A glutamate sits on a strand of this target, its negative charge beside a stretch of phenylalanine, valine and isoleucine. The protein is a GNAT family acetyltransferase from Bacillota, and its designed partner is a 70-residue minibinder. All structures and binding effects here come from a prediction model, not from experiments.

Target sequence: MVTLRKMNKSDVPILYNMAMRSFEPDYDKYGVYPPLLKTKTKSFLPPLMFGKVILADDKIIGGAFVVGIGKKGEIGAIFIDPIHQKKGYGQQIMLEIEKQYPKVRKWKLETPGDSFGLHRFYESLGYIKTGEMKDQKSGIVGFIYEKNL

Starting binder: MNHEYGISKSFLSRMLEYIEIKLKAFSQELYEKVMKKKEELEKKGKNIDTLPKIVFWADDILEKYLEENQ

Co-folded model of the target and the binder:
């Protein structure tokens, strides 16, 4: 049901707007846009070669930025348009990422230290907190989560 | 969350590693050019905090190579 395809330049306007909507609560909370978003050019900071379009029933619902090298993978961002949230897609997306990187044996991601719903979500998928980081500019604490396959 | 959804230093480093591996596989000359520039930036006191700039510059080199050699 959920599928991922490579992000192309033509996808950026739709995905940027979805990302902006999905991060509005974070902006309200922290007072800054996520570094993922280049608001002046309405584009994404990571190179598009690492971008994925997330589809449910052939409809674009969000995007992700992922890198895999050999046995190690890292998820840089995942966002779902708010109108498609709370429909059970999160678990399906995470499993589909794992399927597309079958050589990866260790996954890593970072998430805000006060996003308790996200912590429970990743933990339910087998992720374990392995550390913390503090962004020196913003002072925001992030939790590091890892999953061994 | 604004920096974890955007770019961690870890994710930036992994993206650069990926690009370096691809460049080395396609062109040792381009790989060496990227590695030399990376070293120059690091020596001038441009430490890991310049990592986003290196990532985008290396990506631009790789993308141009792929467009010209596809």
């Amino acid at each position: 049901m959920v599928t991922l395809r490579k992000m192309n330049k033509s996808d950026v306007p739709i995905l940027y707007n979805m990302a902006m909507r999905s991060f509005e609560p974070d902006y309200d909370k922290y007072g800054v846009y996520p570094p993922l978003l280049k608001t002046k050019t309405k584009s994404f900071l990571p190179p598009l070669m690492f971008g994925k379009v997330i589809l449910a029933d052939d409809k674009i619902i969000g995007g992700a930025f992922v890198v895999g090298i050999g046995k190690k993978g890292e998820i840089g961002a995942i966002f779902i348009d708010p109108i498609h949230q709370k429909k059970g897609y999160g678990q399906q997306i995470m499993l589909e990422i794992e399927k597309q990187y079958p050589k990866v044996r260790k996954w890593k991601l970072e998430t805000p230290g006060d996003s308790f719903g996200l912590h429970r979500f990743y933990e339910s998928l087998g992720y374990i907190k392995t550390g913390e980081m503090k962004d020196q500019k913003s002072g925001i604490v992030g939790f590091i989560y890892e999953k061994n396959l | 969350m604004n920096h974890e959804y955007g770019i961690s230093k870890s994710f930036l480093s992994r993206m650069l590693e990926y690009i370096e591996i691809k460049l080395k596989a396609f062109s040792q000359e381009l790989y060496e050019k990227v590695m030399k520039k990376k070293e120059e930036l690091e020596k001038k006191g441009k430490n890991i905090d310049t990592l986003p700039k290196i990532v985008f510059w290396a990506d631009d080199i790789l993308e141009k190579y792929l467009e010209e050699n596809q």

That glutamate is the target's E74, which hydrogen-bonds with S10 and the backbone of F11 in the binder's first helix. The binder's third helix lies along the target loop holding L45 and P47, while its N-terminal loop reaches toward the target's P35 and P112. Each design below modifies the best design so far and is compared with it.

## Design 1: I19L

Problem: What happens when I19L moves a side-chain branch in the binder's first helix?

Solution: Computed binding is about the same, so I19 stays. Leucine rests against the target's M49 and F50 just as isoleucine does, suggesting that this greasy patch accepts either shape.

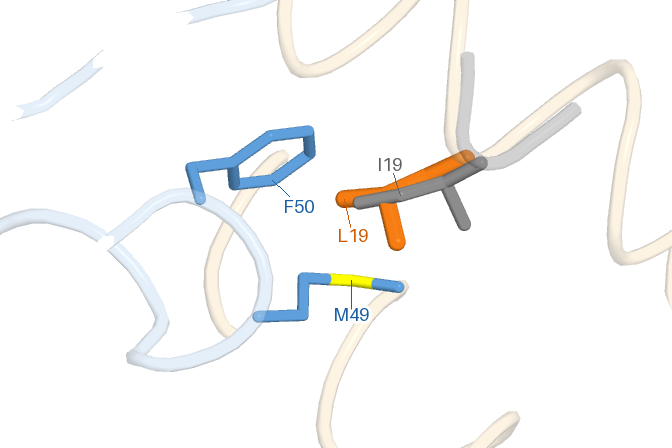
I19L beside target M49 and F50, with the old side chain gray, the new one orange and target residues blue. Dashes in these pictures mark polar contacts in a single prediction; the text follows the consensus of the predictions, so the two can differ.

## Design 2: N2M and R14W

Problem: How does the binder fare with N2M in its N-terminal loop and R14W in its first helix?

Solution: The pair is predicted to weaken binding and is dropped. Position 2 moves from target P35 to A77. Tryptophan keeps arginine's contacts with target V67 and I69 and adds K72 and G73, but the binder shifts and its F11 loses the backbone hydrogen bond to E74. That loss may outweigh the added contact.

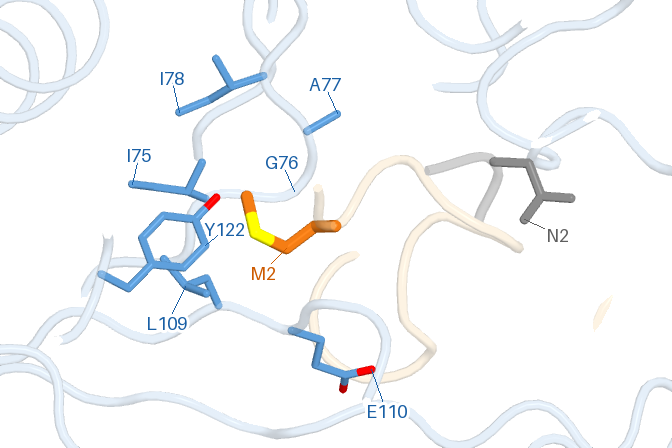
N2M near target A77 and I78, with the old binder overlaid on the new pose.

## Design 3: Y18A

Problem: Does it matter if Y18A strips an aromatic ring from the first helix?

Solution: Predicted binding holds roughly steady, and Y18 is retained. Tyrosine touches target M49, F50, V67 and I69, whereas alanine reaches only F50 and I69. The binder also repositions and gains N-terminal contacts, which might compensate.

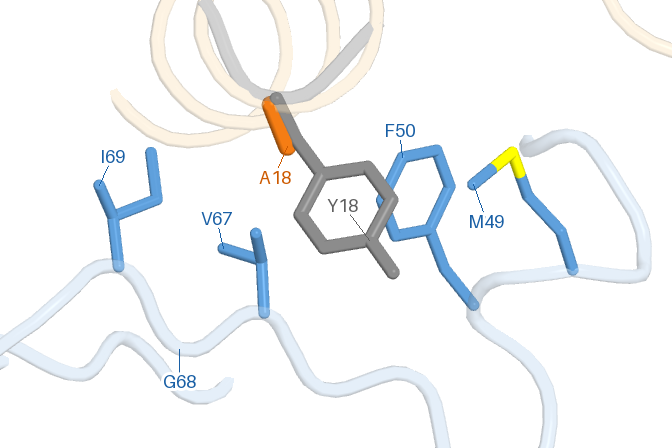
Y18A with target M49, F50, V67 and I69.

## Design 4: P52A

Problem: What does P52A do in the binder's third helix?

Solution: Computed binding goes up, making this the best design so far. Proline has no consistent target partner, while alanine settles against target L45. Alanine also restores a backbone NH and generally suits helices, so both packing and local geometry may contribute.

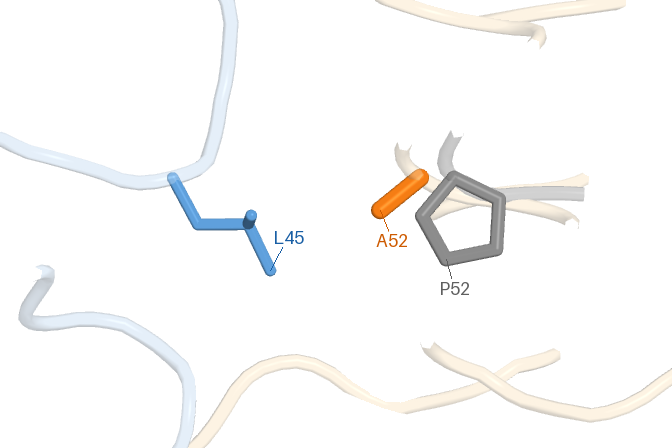
P52A next to target L45.

## Design 5: F11K and E17F

Problem: With A52 in place, what follows from F11K and E17F in the first helix?

Solution: Computed binding goes down, and neither is kept. Lysine forms a salt bridge with target E74 and still meets F65 and V67, but gives up the ring's contacts with V66, I75 and G76. Position 17 loses target I69, and the pose changes. A charge pair may be a poor substitute for broad aromatic packing, though the two mutations are not tested separately.

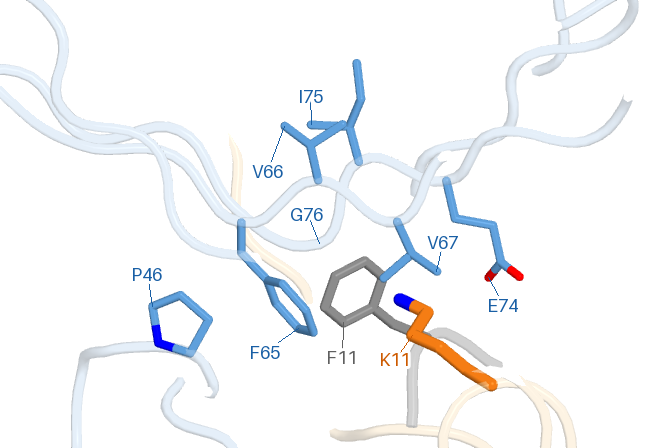
F11K among target F65, V67, E74 and G76.

## Design 6: Y5H and I7Q

Problem: How do Y5H and I7Q, which make the N-terminal loop more polar, affect binding?

Solution: The prediction hardly moves, so the pair is set aside. Histidine keeps tyrosine's contact with target P112 and adds I140. Glutamine trades target L36, L45, P46 and G76 for P35, while binder H3 gains a backbone hydrogen bond with target I78. The loop appears to have alternative arrangements of similar value.

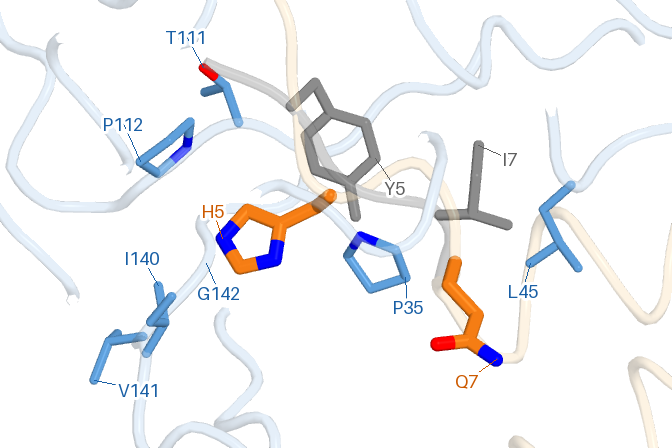
Y5H and I7Q near target P35, P112 and I140, with the old binder overlaid on the new pose.

## Design 7: L62V

Problem: What comes of shortening a third-helix side chain with L62V?

Solution: It is predicted to weaken binding greatly, and L62 stays. Leucine only grazes target M49, and valine makes no lasting contact. So small a loss does not explain the result. Valine, branched close to the backbone, may disturb the helix or the binder's own packing.

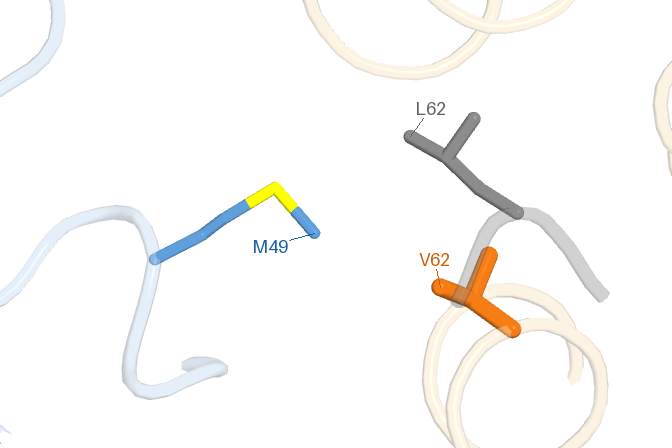
L62V beside target M49.

## Design 8: Y5L and F56V

Problem: What if two aromatics become aliphatic, through Y5L in the loop and F56V in the third helix?

Solution: The pair is predicted to strengthen binding and joins P52A in the best design so far. Position 5 exchanges target P112 for a light touch on E110, and position 56 loosens its contact with target L45. These thinner contacts do not account for the gain, and neither mutation can claim it alone.

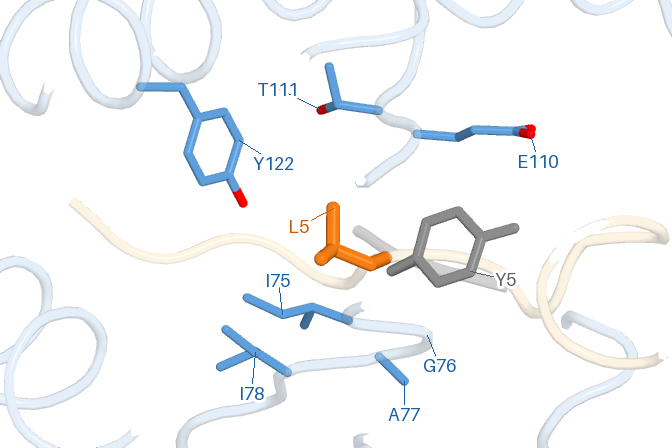
Y5L with target A77, I78 and E110.

## Design 9: N2L and H3F

Problem: Does a greasier N-terminus, made with N2L and H3F, change anything?

Solution: Modelled binding stays about level, and the pair is left behind. Leucine sits against target I78 and Y122, where asparagine makes only glancing contacts. Position 3 goes the other way, leaving target L118 to skim F23, D26, I78 and F79. The changes may cancel.

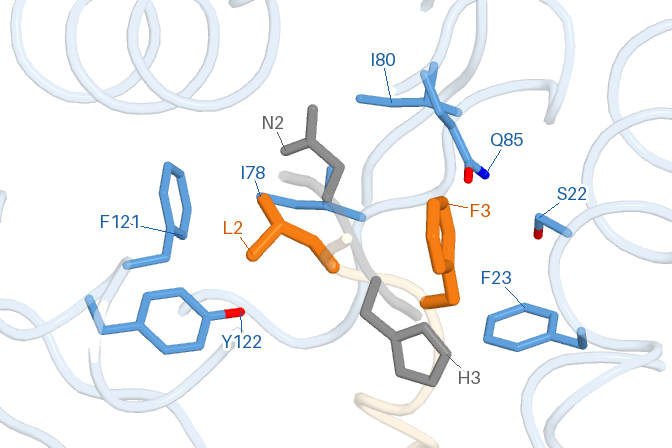
N2L and H3F near target F23, I78 and Y122.

## Design 10: N2W

Problem: How does the same loop respond to N2W alone?

Solution: Computed binding goes down, so N2 remains. Tryptophan replaces faint contacts with packing against target A77 and a backbone hydrogen bond to I78. However, the binder moves, and its I7 and M15 both lose target P46. Accommodating the large ring seems to cost more than it returns.

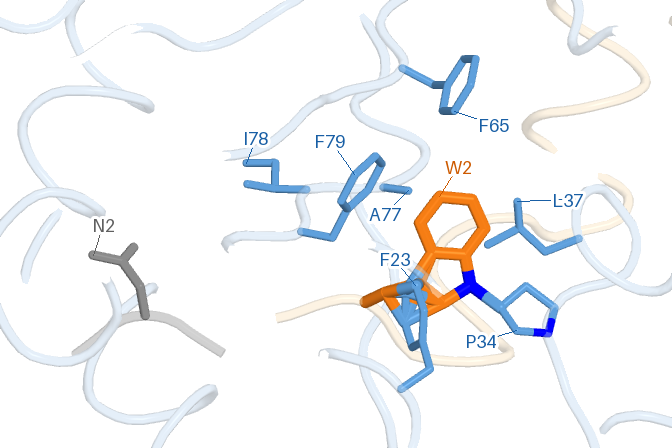
N2W near target F23, A77 and I78, with the old binder superimposed on the new pose.

## Design 11: E4Y and S8A

Problem: What is the effect of E4Y and S8A, further along the loop?

Solution: Predicted binding is essentially unchanged, and neither is adopted. Position 4 moves from target F23 to E110, T111 and P112, and alanine meets E110 more fully than serine does. Binder S10 loses its hydrogen bond to target K108, possibly offsetting those gains.

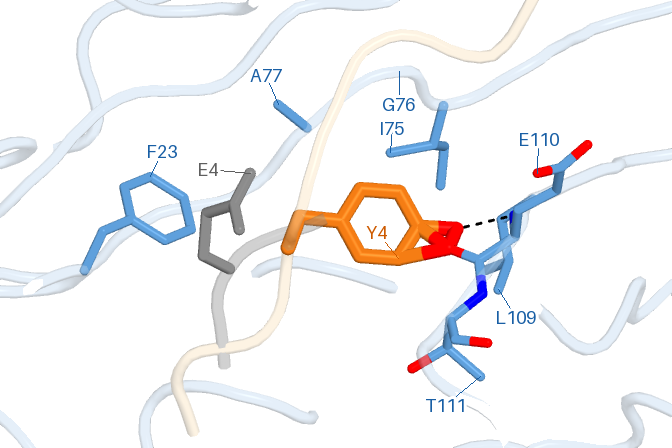
E4Y with target F23, E110 and T111.

## Design 12: M1I and N2Q

Problem: Where do M1I and N2Q, at the binder's very tip, take the design?

Solution: They are predicted to weaken binding and are discarded. Isoleucine firms up a marginal contact with target F121, and glutamine does likewise with Q85. Yet binder I7 and M15 again lose target P46, as with N2W, hinting that this proline matters more than a closer fit at the tip.

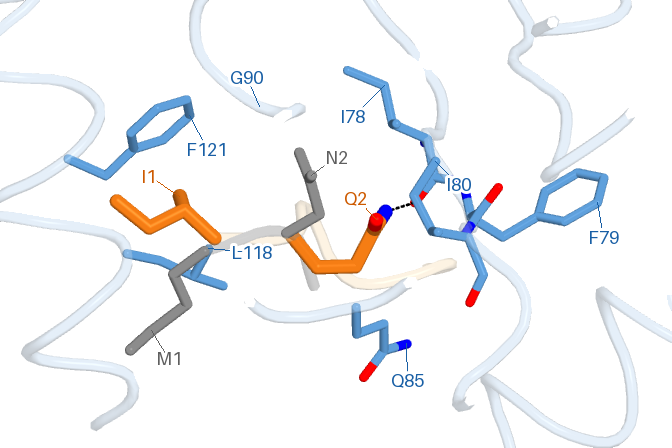
M1I and N2Q near target Q85, L118 and F121.

## Design 13: I19W

Problem: What happens when I19W puts a large ring in the first helix?

Solution: Computed binding goes down sharply, and I19 is kept. Isoleucine lies against target F50, but with tryptophan the binder cannot be placed reliably, so its contacts are unknown. Since leucine is tolerated here, excess bulk is a plausible cause.

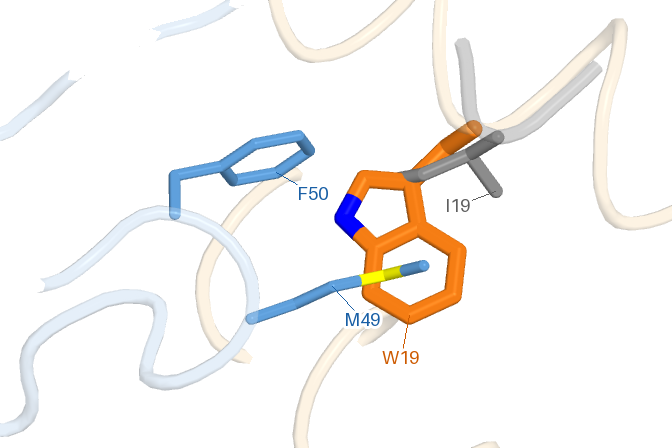
I19W with target M49 and F50.

## Design 14: D49P and D59N

Problem: How does removing two third-helix charges with D49P and D59N play out?

Solution: There is little change in computed binding, and the pair is not carried forward. Proline loses aspartate's salt bridge to target K137, while asparagine preserves the contact with target P47. Neither charge appears essential, at least in this combination.

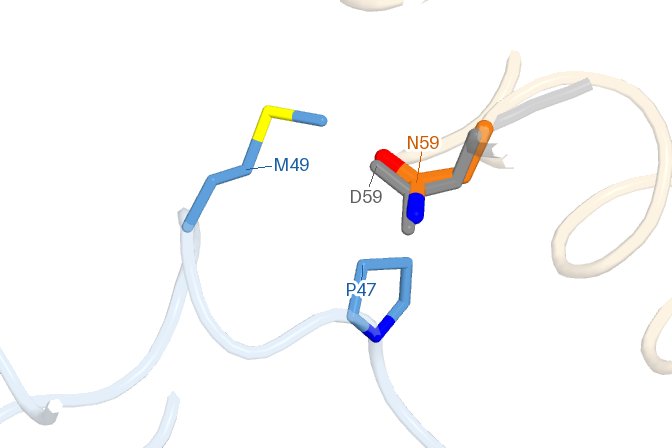
D59N beside target P47 and M49.

## Design 15: L5Y and D59A

Problem: What results when L5Y restores the loop tyrosine and D59A trims the third helix?

Solution: Computed binding goes up, and this becomes the best design so far. Tyrosine regains target P112 in place of leucine's faint touch on E110. Alanine keeps aspartate's contact with target P47, and target M49 gains binder E63 as a neighbour while losing Y18. A methyl group may suit the nonpolar P47 better than a carboxylate, though its contribution is not isolated.

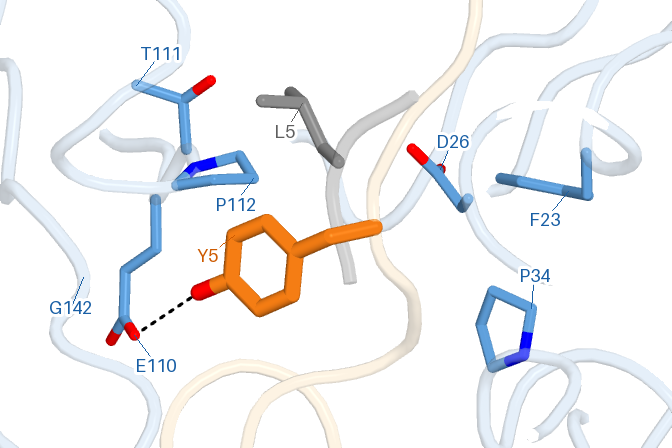
L5Y near target E110 and P112, with the old binder overlaid on the new pose.

## Design 16: M15Y and Y18H

Problem: What do M15Y and Y18H do on adjacent turns of the first helix?

Solution: Together they are predicted to weaken binding severely and are rejected. Beforehand, M15 touches target P46, P47 and F50, and Y18 touches F50, V67 and I69. Afterwards, the binder's placement is too uncertain to interpret. Because position 18 tolerates alanine in an earlier design, suspicion falls on replacing flexible methionine with a rigid ring, but histidine could contribute.

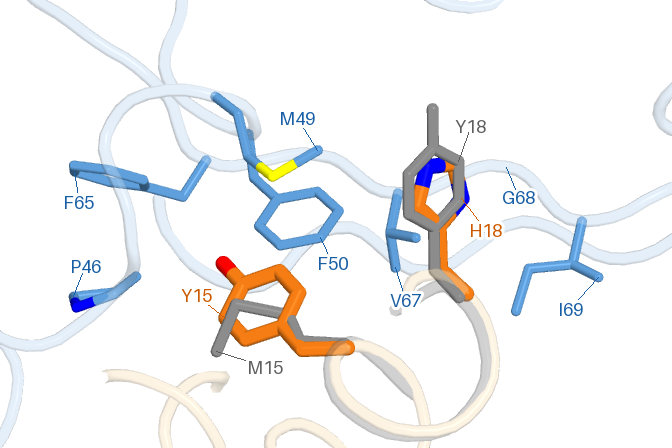
M15Y and Y18H among target P46, F50, V67 and I69.

## Design 17: G6I and S10D

Problem: How does the binder respond to G6I in the loop and S10D in the first helix?

Solution: Computed binding goes down, so both are dropped. Glycine brushes target P34, P35, L36 and G76, whereas isoleucine leans on T111 and P112. Aspartate replaces serine's hydrogen bonds to target E74 and K108 with a salt bridge to K108, but lies near the negative E110. Repulsion or lost loop flexibility could be responsible.

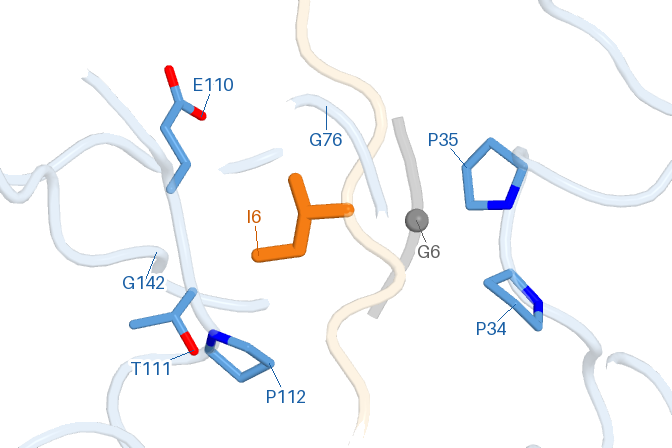
G6I with target P34, P35, T111 and P112.

## What this target wants

Design 15 is the best overall and is predicted to bind far more strongly than the start. It carries P52A, F56V and D59A, all in the third helix, with position 5 back at tyrosine.

Final binder: MNHEYGISKSFLSRMLEYIEIKLKAFSQELYEKVMKKKEELEKKGKNIDTLAKIVVWAADILEKYLEENQ

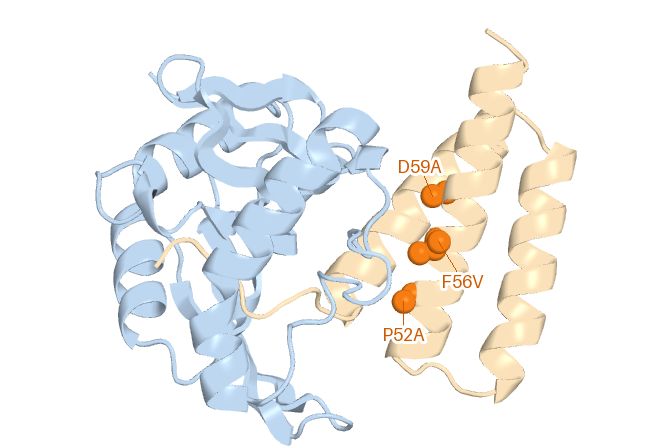
The final complex, with the target pale blue, the binder pale orange and side chains that differ from the start as orange spheres.

The predictions favor a first helix with a closely fitted hydrophobic face. Binder F11 spreads its ring over the target strands around F65 and E74, flexible M15 meets target P46, P47 and F50, and position 19 suits a medium-sized aliphatic residue beside F50. At the polar edge, binder S10 offers a neutral hydroxyl to target E74 and K108, while binder R14 pairs with E74. The evidence for positions 10, 11, 14 and 15 comes from paired mutations, so those preferences are less certain.

On the third helix, the predictions favor small nonpolar residues facing the target's L45 and P47: alanine at 52 and, with less direct support, valine at 56 and alanine at 59. Leucine is strongly preferred to valine at binder position 62, near target M49.

The changes to avoid, by these predictions, are tryptophan at binder position 2 or 19, and probably a large ring at 14 or 15 or a charge at 10 or 11. The N-terminal loop accepts several sequences, but extra contacts there are not expected to help when they come at the expense of the binder's hold on target P46.